# Designing a minibinder against a HemN C-terminal domain-containing protein

The target is a HemN C-terminal domain-containing protein from unclassified Candidatus Omnitrophota.

Target sequence: MNPELRSRLASAANDAQTREVITFFFRDHPQGASFDGLKEMLFLHDAFEETQMTELVDQGILIFDGKRYKLAPTARQILDRDATILMDEFLRE

Starting binder: PSREQLEKALKRREEELEKVKALYERVAAQPPSADNDKMLRKLSYKMSELEWEYDIIKARLNS

Computed backbone of the complex, before any changes:
């Protein structure tokens, strides 16, 4: 398990919008989605911009194939072992 | 996480589900429209997500 990636994943999940996005790709859309497709399905703040998606790619949480974002396989492995990372309460305590 | 932390997380999910379900029912009682249909889909997704989180926390509490 990559402890640096696990840490970045936990830190990213502290933000409610980012957590919703990661959950979407983990639970519901493992095949991925475009940014526009994501916005059609989730309650995201108007201020949520695609640069936040590219930051997740830079951190190794998502991958982008030129059309769709999806959860990076290494991030999926971490969440398969412990999905409570996506639950804000456990990060604060 | 402690048993107390898990129980608090469960209760928060139950409370949030109750609120989302109430909003869903209010929107569903309004005349059908494109905006209402989109809102119902997003609320249904949110309920499904909360139930999934609830199940994960419950399973960990019971392990």
């Amino acid at each position: 398990m990559n402890p640096e990636l696990r840490s970045r994943l936990a830190s990213a999940a502290n933000d409610a919008q980012t957590r919703e996005v990661i959950t979407f790709f983990f639970r519901d859309h493992p095949q991925g989605a475009s940014f526009d497709g994501l916005k059609e399905m989730l309650f995201l703040h108007d201020a949520f911009e695609e640069t936040q998606m590219t930051e997740l790619v830079d951190q190794g949480i998502l991958i982008f194939d030129g059309k769709r974002y999806k959860l990076a396989p290494t991030a999926r492995q971490i969440l398969d072992r412990d999905a409570t990372i996506l639950m804000d309460e456990f990060l604060r305590e | 996480p402690s048993r107390e932390q898990l129980e608090k997380a469960l209760k928060r999910r139950e409370e949030e589900l109750e609120k989302v379900k109430a909003l869903y029912e209010r929107v569903a009682a309004q005349p059908p429209s494109a905006d209402n249909d989109k809102m119902l889909r997003k609320l249904s997704y949110k309920m499904s997500e909360l139930e999934w989180e609830y199940d994960i926390i419950k399973a960990r509490l019971n392990s």

All structures and binding effects here come from computed models of the complex, not from measurements.

## Step 1

The starting binder is the current lead. It has no reliable placement on the target, so its contacts are unknown. Statement: A9E, K42Q, W52Y and R60L together would impair predicted recognition of the target. True?

Result: True, predicted recognition is impaired. The variant also lacks a dependable placement, so no contact explains the decline.

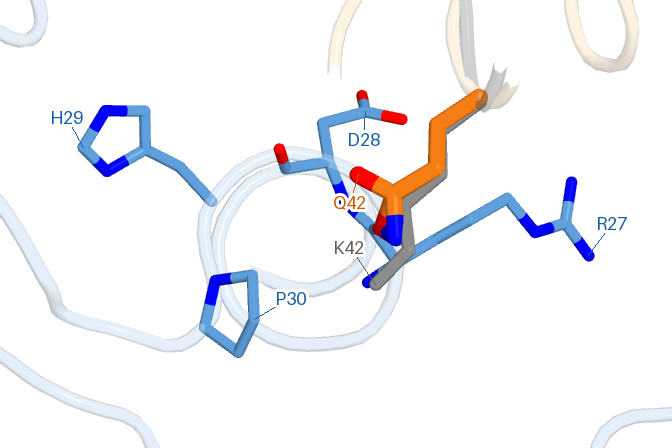
K42Q near target R27, D28, H29 and P30, with the old binder overlaid on the new pose (old side chain gray, new orange, target blue). These views use one predicted model apiece and draw its polar contacts as dashes; the discussion ignores those that don't recur across predictions.

## Step 2

P1A, K42R, E49D and I57K are made in the starting binder, again at positions without known partners. Is predicted binding weaker or stronger?

Result: Weaker. The binder's position remains uncertain, leaving no structural explanation.

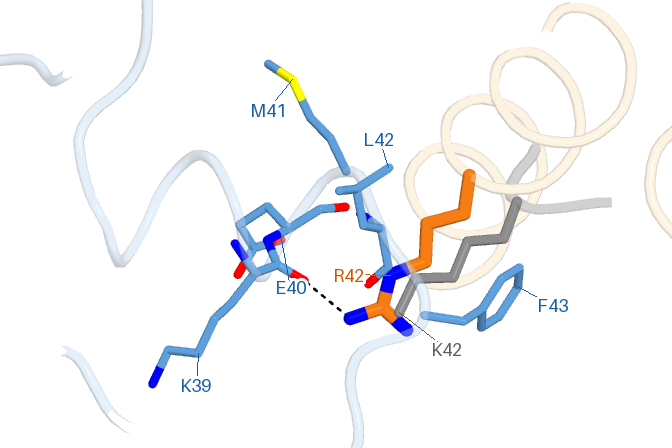
K42R beside target K39, E40, M41, L42 and F43.

## Step 3

K38R, K42E, S48D and W52E all alter the starting binder's second helix, whose contacts are still undefined. Going by the prediction, would I regret ordering this variant?

Result: Probably; predicted binding gets worse. The helix becomes more acidic, but without a credible complex that cannot be tied to the outcome.

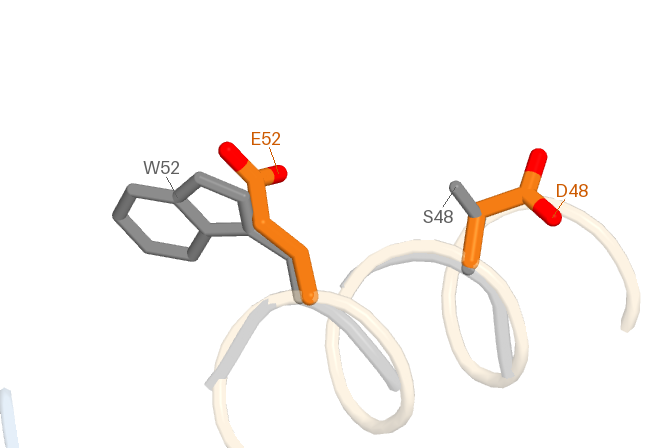
W52E and S48D, with the old binder overlaid on the new pose and no target residue close enough to draw.

## Step 4

Y45R replaces a second-helix tyrosine that has no established partner. Statement: this mutation would impair predicted recognition. True?

Result: Not true; predicted recognition improves, and a defined complex emerges. R45 forms a salt bridge with target D28, hydrogen-bonds to the backbone of target M41, and packs against both and F24. Arginine likely suits this spot because its long stem can lie against nonpolar groups while its charged tip reaches an acid. This variant becomes the current lead.

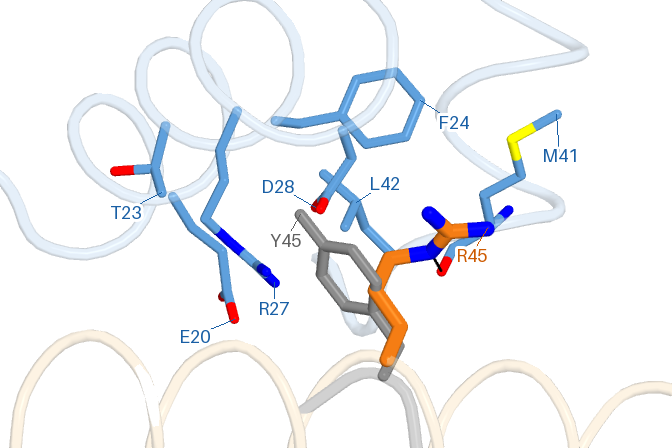
Y45R among target E20, T23, F24, R27, D28, M41 and L42.

## Step 5

Binder E53, on the second helix, rests against target M87. With E53N, is predicted binding weaker or stronger?

Result: Stronger, and E53N is carried forward. N53 keeps the same partner, while binder W52 gains target M87 and binder I57 gains target L91. The first helix rearranges its contacts, losing the salt bridge from its R12 to target E89. A shorter, neutral side chain may let the binder settle better around the methionine.

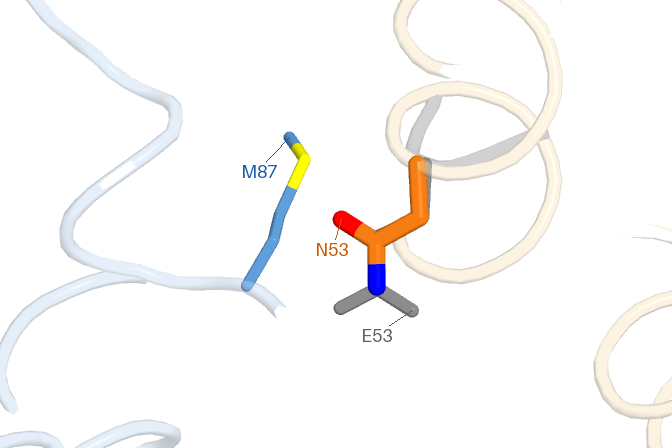
E53N next to target M87.

## Step 6

Binder K38, early in the second helix, forms a salt bridge with target E40. Is K38Y a mutation I'd regret ordering, judging by modelled binding?

Result: Probably; modelled binding gets much worse. Y38 lies against target F43, but the salt bridge is gone, binder M39 leaves F43, and binder K42 loses its hydrogen bond to the target K39 backbone. In this arrangement, the aromatic contact apparently cannot repay those losses.

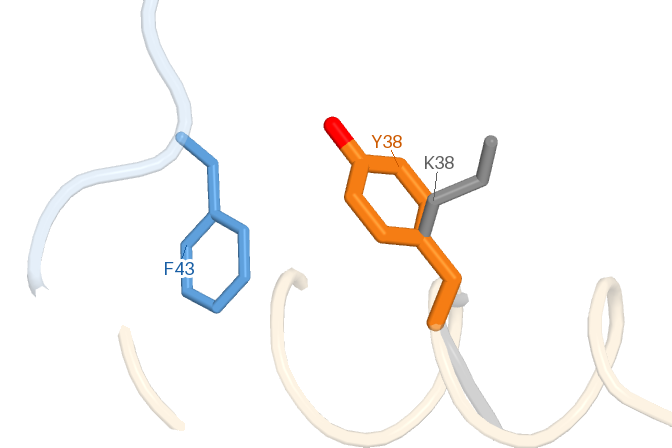
K38Y near target F43, with the old binder overlaid on the new pose.

## Step 7

Next come K38Y, M39E, R45Y and K58D. In the current lead, K38 pairs with target E40, M39 touches target F43, R45 bridges to target E20 and D28, and K58 has no consistent partner. Statement: these mutations would impair predicted recognition. True?

Result: True, predicted recognition suffers. Y38 and Y45 meet target F43, and Y45 hydrogen-bonds to target D28, while E39 and D58 make no lasting contact. Lost salt bridges are a plausible cause, though no single mutation can be blamed.

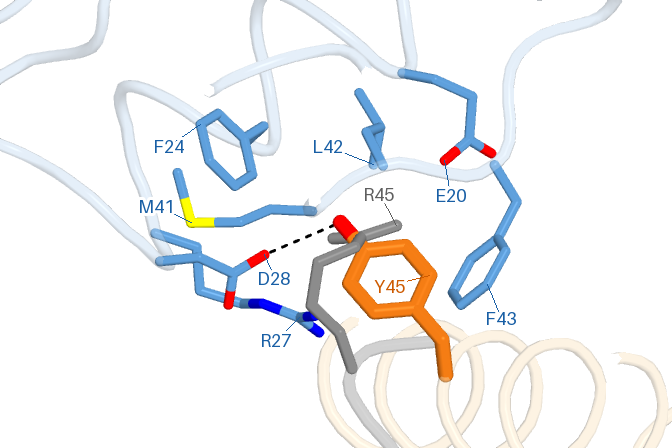
R45Y among target E20, F24, R27, D28, M41, L42 and F43.

## Step 8

K38Y, R45Y, N53E and R60A change residues that engage target E40, the E20/D28 pair, M87 and L91/E93, respectively. Is binding expected to be weaker or stronger?

Result: Weaker. Both tyrosines again reach target F43, E53 stays on target M87, and A60 is out of contact. Binder R12 and R13 gain salt bridges with target E89, which seemingly fail to offset those surrendered along the second helix.

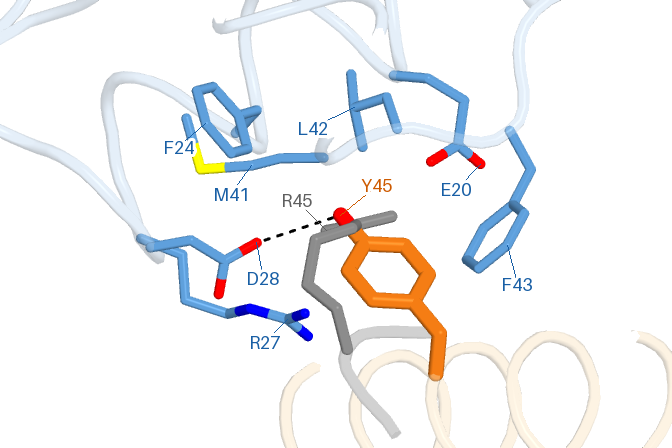
R45Y with target E20, F24, R27, D28, M41, L42 and F43 around it.

## Step 9

Binder W52, midway along the second helix, nestles among target T23, F26, R27, A83 and M87. On the model's evidence, would I regret ordering W52Q?

Result: Probably; predicted binding falls sharply, and the binder no longer docks convincingly. Tryptophan's broad double ring likely anchors it in a largely nonpolar hollow that the smaller, polar glutamine cannot fill.

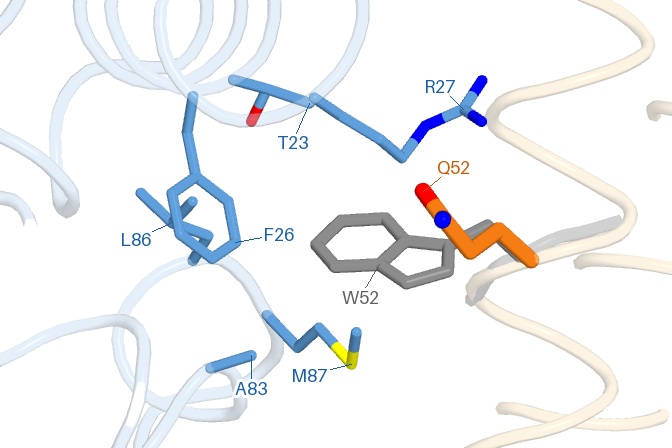
W52Q overlaid on the earlier design's pose, among target T23, F26, R27, A83, L86 and M87.

## Step 10

R12M, K38L and R45F replace salt-bridge partners of target D88, E40 and E20/D28, respectively, while I56F alters a contact with target M87. Statement: this set would impair predicted recognition. True?

Result: True, predicted recognition declines. M12 disengages, L38 and F45 keep their packing without the charge pairing, and F56 extends to target T84. Together, these results suggest that nonpolar bulk substitutes poorly for positive charge opposite the target's acids.

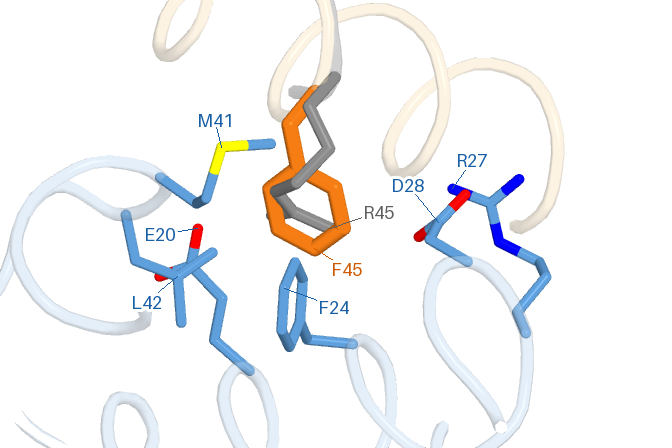
R45F among target E20, F24, R27, D28, M41 and L42.

## Step 11

Binder M39 leans on target F43, a loop residue. With M39E, is modelled binding weaker or stronger?

Result: Much weaker. E39 finds no stable partner, and binder K38 moves to target F43, abandoning its salt bridge with target E40. Glutamate probably makes a poor neighbour for the phenyl ring and unsettles the surrounding contacts.

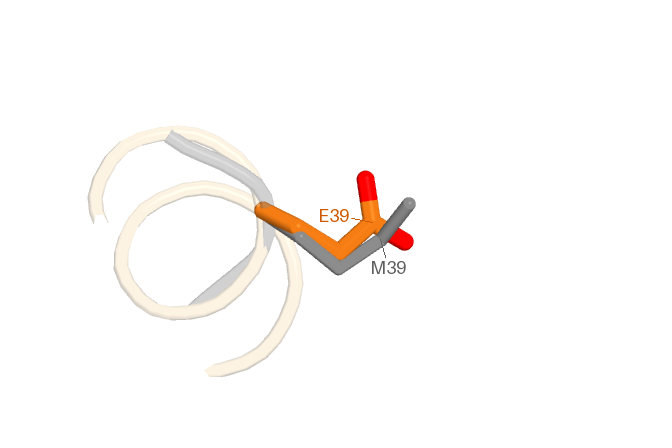
M39E, with the old binder overlaid on the new pose and no target residue near enough to draw.

## Step 12

W52Y puts a different aromatic residue where tryptophan contacts target T23, F26, R27, A83 and M87. Given the predicted binding, would I regret ordering it?

Result: Probably; the prediction is far worse, with no trustworthy binding position left. Since glutamine also loses the pose, the hollow seems to need tryptophan's size and shape, which a single ring cannot supply.

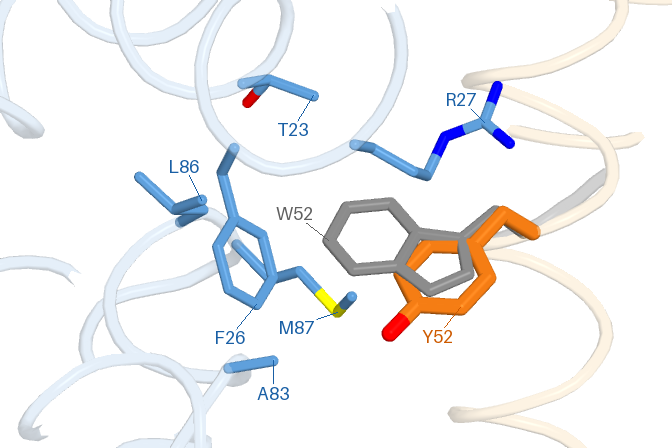
W52Y overlaid on the earlier design's pose, among target T23, F26, R27, A83, L86 and M87.

## Step 13

K8R, R13I, K38Y and E49V span both helices. K8 has no regular partner, R13 and K38 pair with target D88 and E40, and E49 touches target T23 near the like-charged target E20. Statement: these mutations would impair predicted recognition. True?

Result: Not true; predicted recognition improves greatly, and this variant becomes the current lead. The binder shifts: R8 forms a salt bridge with target E93, I13 meets target F90, Y38 meets target F43, and V49 only grazes target T23 and R27. Binder A9 now rests on target F90 and L91.

Relieved repulsion and better nonpolar packing may both contribute, but the credit belongs to the group. K38Y alone was strongly unfavorable, so its effect may depend on the pose.

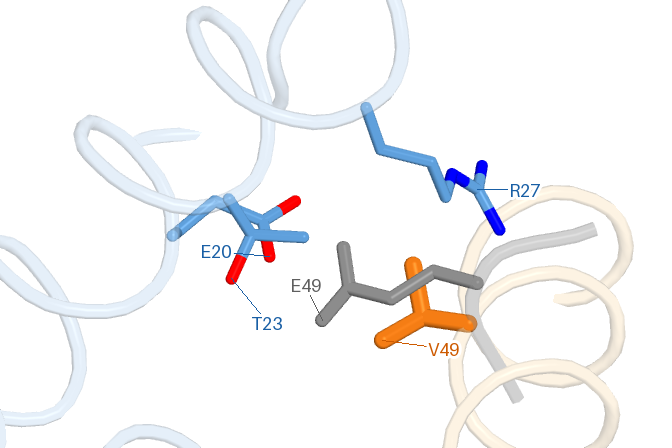
E49V near target E20, T23 and R27.

## Step 14

In the current lead, N53 sits against target M87. With N53M, is predicted binding weaker or stronger?

Result: Far weaker, and the binder's placement becomes uncertain. A nonpolar neighbour does not guarantee that a nonpolar replacement fits. Methionine and glutamate are both longer than asparagine and both fare worse, so space may be limited here.

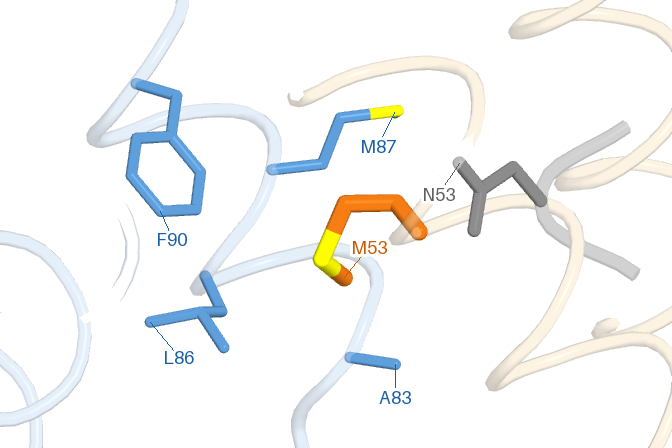
N53M near target A83, L86, M87 and F90.

## Step 15

Binder I56, a helical turn further along, also touches target M87. Is I56Y something I'd regret ordering, as far as predicted binding goes?

Result: Not really; predicted binding is about the same, and the current lead keeps I56. Y56 retains target M87, reaches target A83 and T84, and hydrogen-bonds to the A83 backbone. There appears to be room for a ring, but the extra contacts bring no clear benefit.

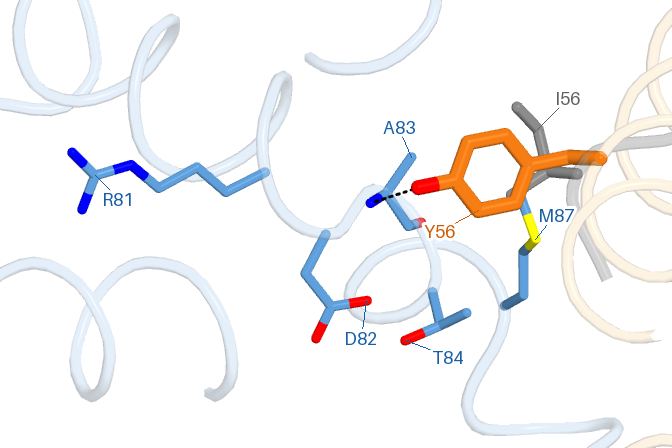
I56Y beside target R81, D82, A83, T84 and M87.

## Step 16

Consider K42I, W52D, N53D and R60Y. K42 touches target F43, W52 fills its hollow, N53 meets target M87, and R60 now pairs with target D82. Statement: this combination would impair predicted recognition. True?

Result: True, predicted recognition is severely impaired, and no well-defined complex remains. Losing W52 could be enough, given steps 9 and 12, although the other mutations may contribute.

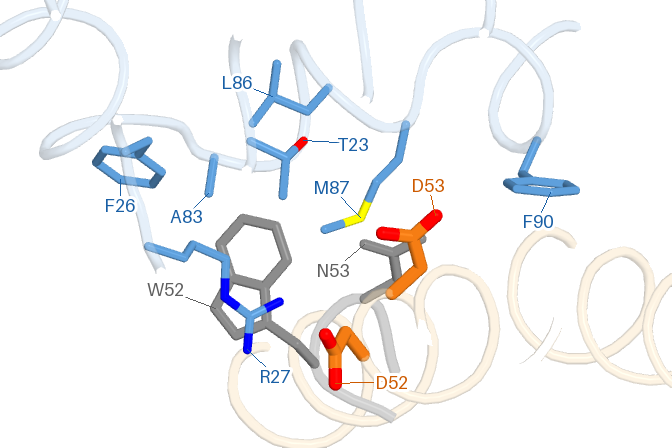
W52D and N53D near target T23, F26, R27, A83, L86, M87 and F90.

## Step 17

R8N, A9F, I57A and R60L change residues that contact target E93, F90/L91, M87 and D82, respectively. Is computed binding weaker or stronger?

Result: Much weaker. Both arginine salt bridges vanish, and A57 and L60 merely brush the target. F9 additionally reaches target M87, while binder W52 loses target A83 and M87. The bulky ring may disturb the anchor's seating, but this step cannot separate that from the other losses.

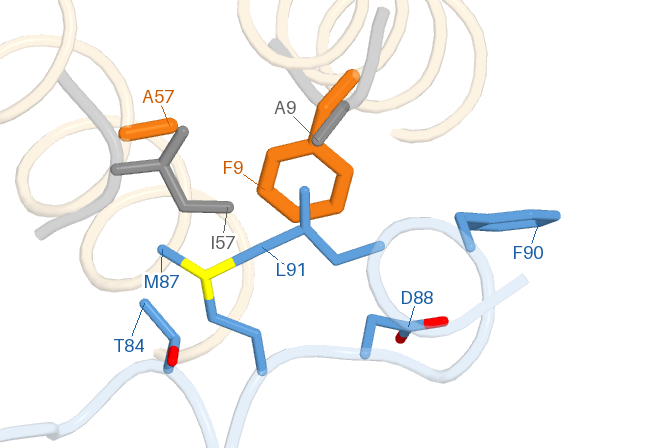
A9F and I57A near target T84, M87, D88, F90 and L91.

## Step 18

R26A and S63A alter binder residues with no persistent contacts, while Y38K and N53E alter the partners of target F43 and M87. Going by the model, would I regret ordering this set?

Result: Probably; modelled binding gets far worse. K38 regains target E40, E53 stays on target M87, and both alanines remain out of contact. Binder R41 and R45 leave target F43, and binder S48 loses a backbone hydrogen bond to target R27. The restored salt bridge apparently does not make up for this rearrangement.

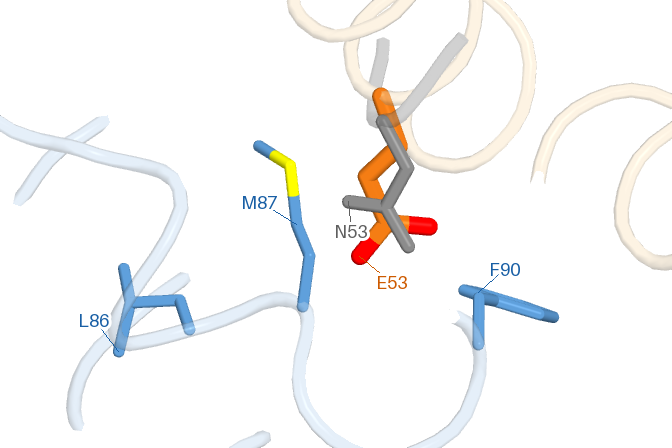
N53E near target L86, M87 and F90.

## The best design

The design from step 13 is the best overall, with a confidently modelled interface and far better predicted binding than the start. It carries K8R, R13I, K38Y, Y45R, E49V and E53N.

Final binder: PSREQLERALKRIEEELEKVKALYERVAAQPPSADNDYMLRKLSRKMSVLEWNYDIIKARLNS

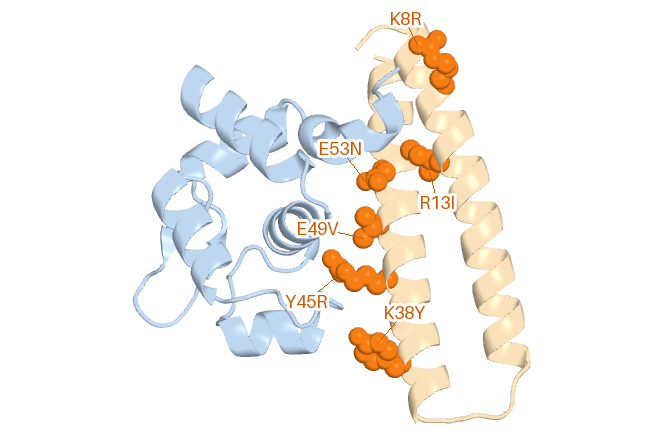
The final complex, with the target pale blue, the binder pale orange and side chains that differ from the start as orange spheres.

## What this target wants from a binder

The predictions most clearly favor tryptophan at binder position 52, among target T23, F26, R27, A83, L86 and M87. They also favor arginine at 45, pairing with target E20 and D28, and compact, neutral asparagine at 53, against target M87. Binder I56 and I57 cover that methionine too, with tyrosine tolerated at 56.

Other preferences rest on grouped mutations or the final model alone. Binder A9, I13 and L50 offer nonpolar surface to target F90, while binder R12 hydrogen-bonds to the nearby backbone. Binder R8 and R60 supply positive charge to target E93 and D82, and an uncharged residue at 49 avoids repelling target E20. Binder Y38, R41 and K42 gather around target F43.

The predictions argue against smaller residues at 52, longer ones at 53, glutamate at 39 and, less conclusively, removing the arginines that face target acids. Tyrosine at 38 is favored only alongside the other step 13 mutations.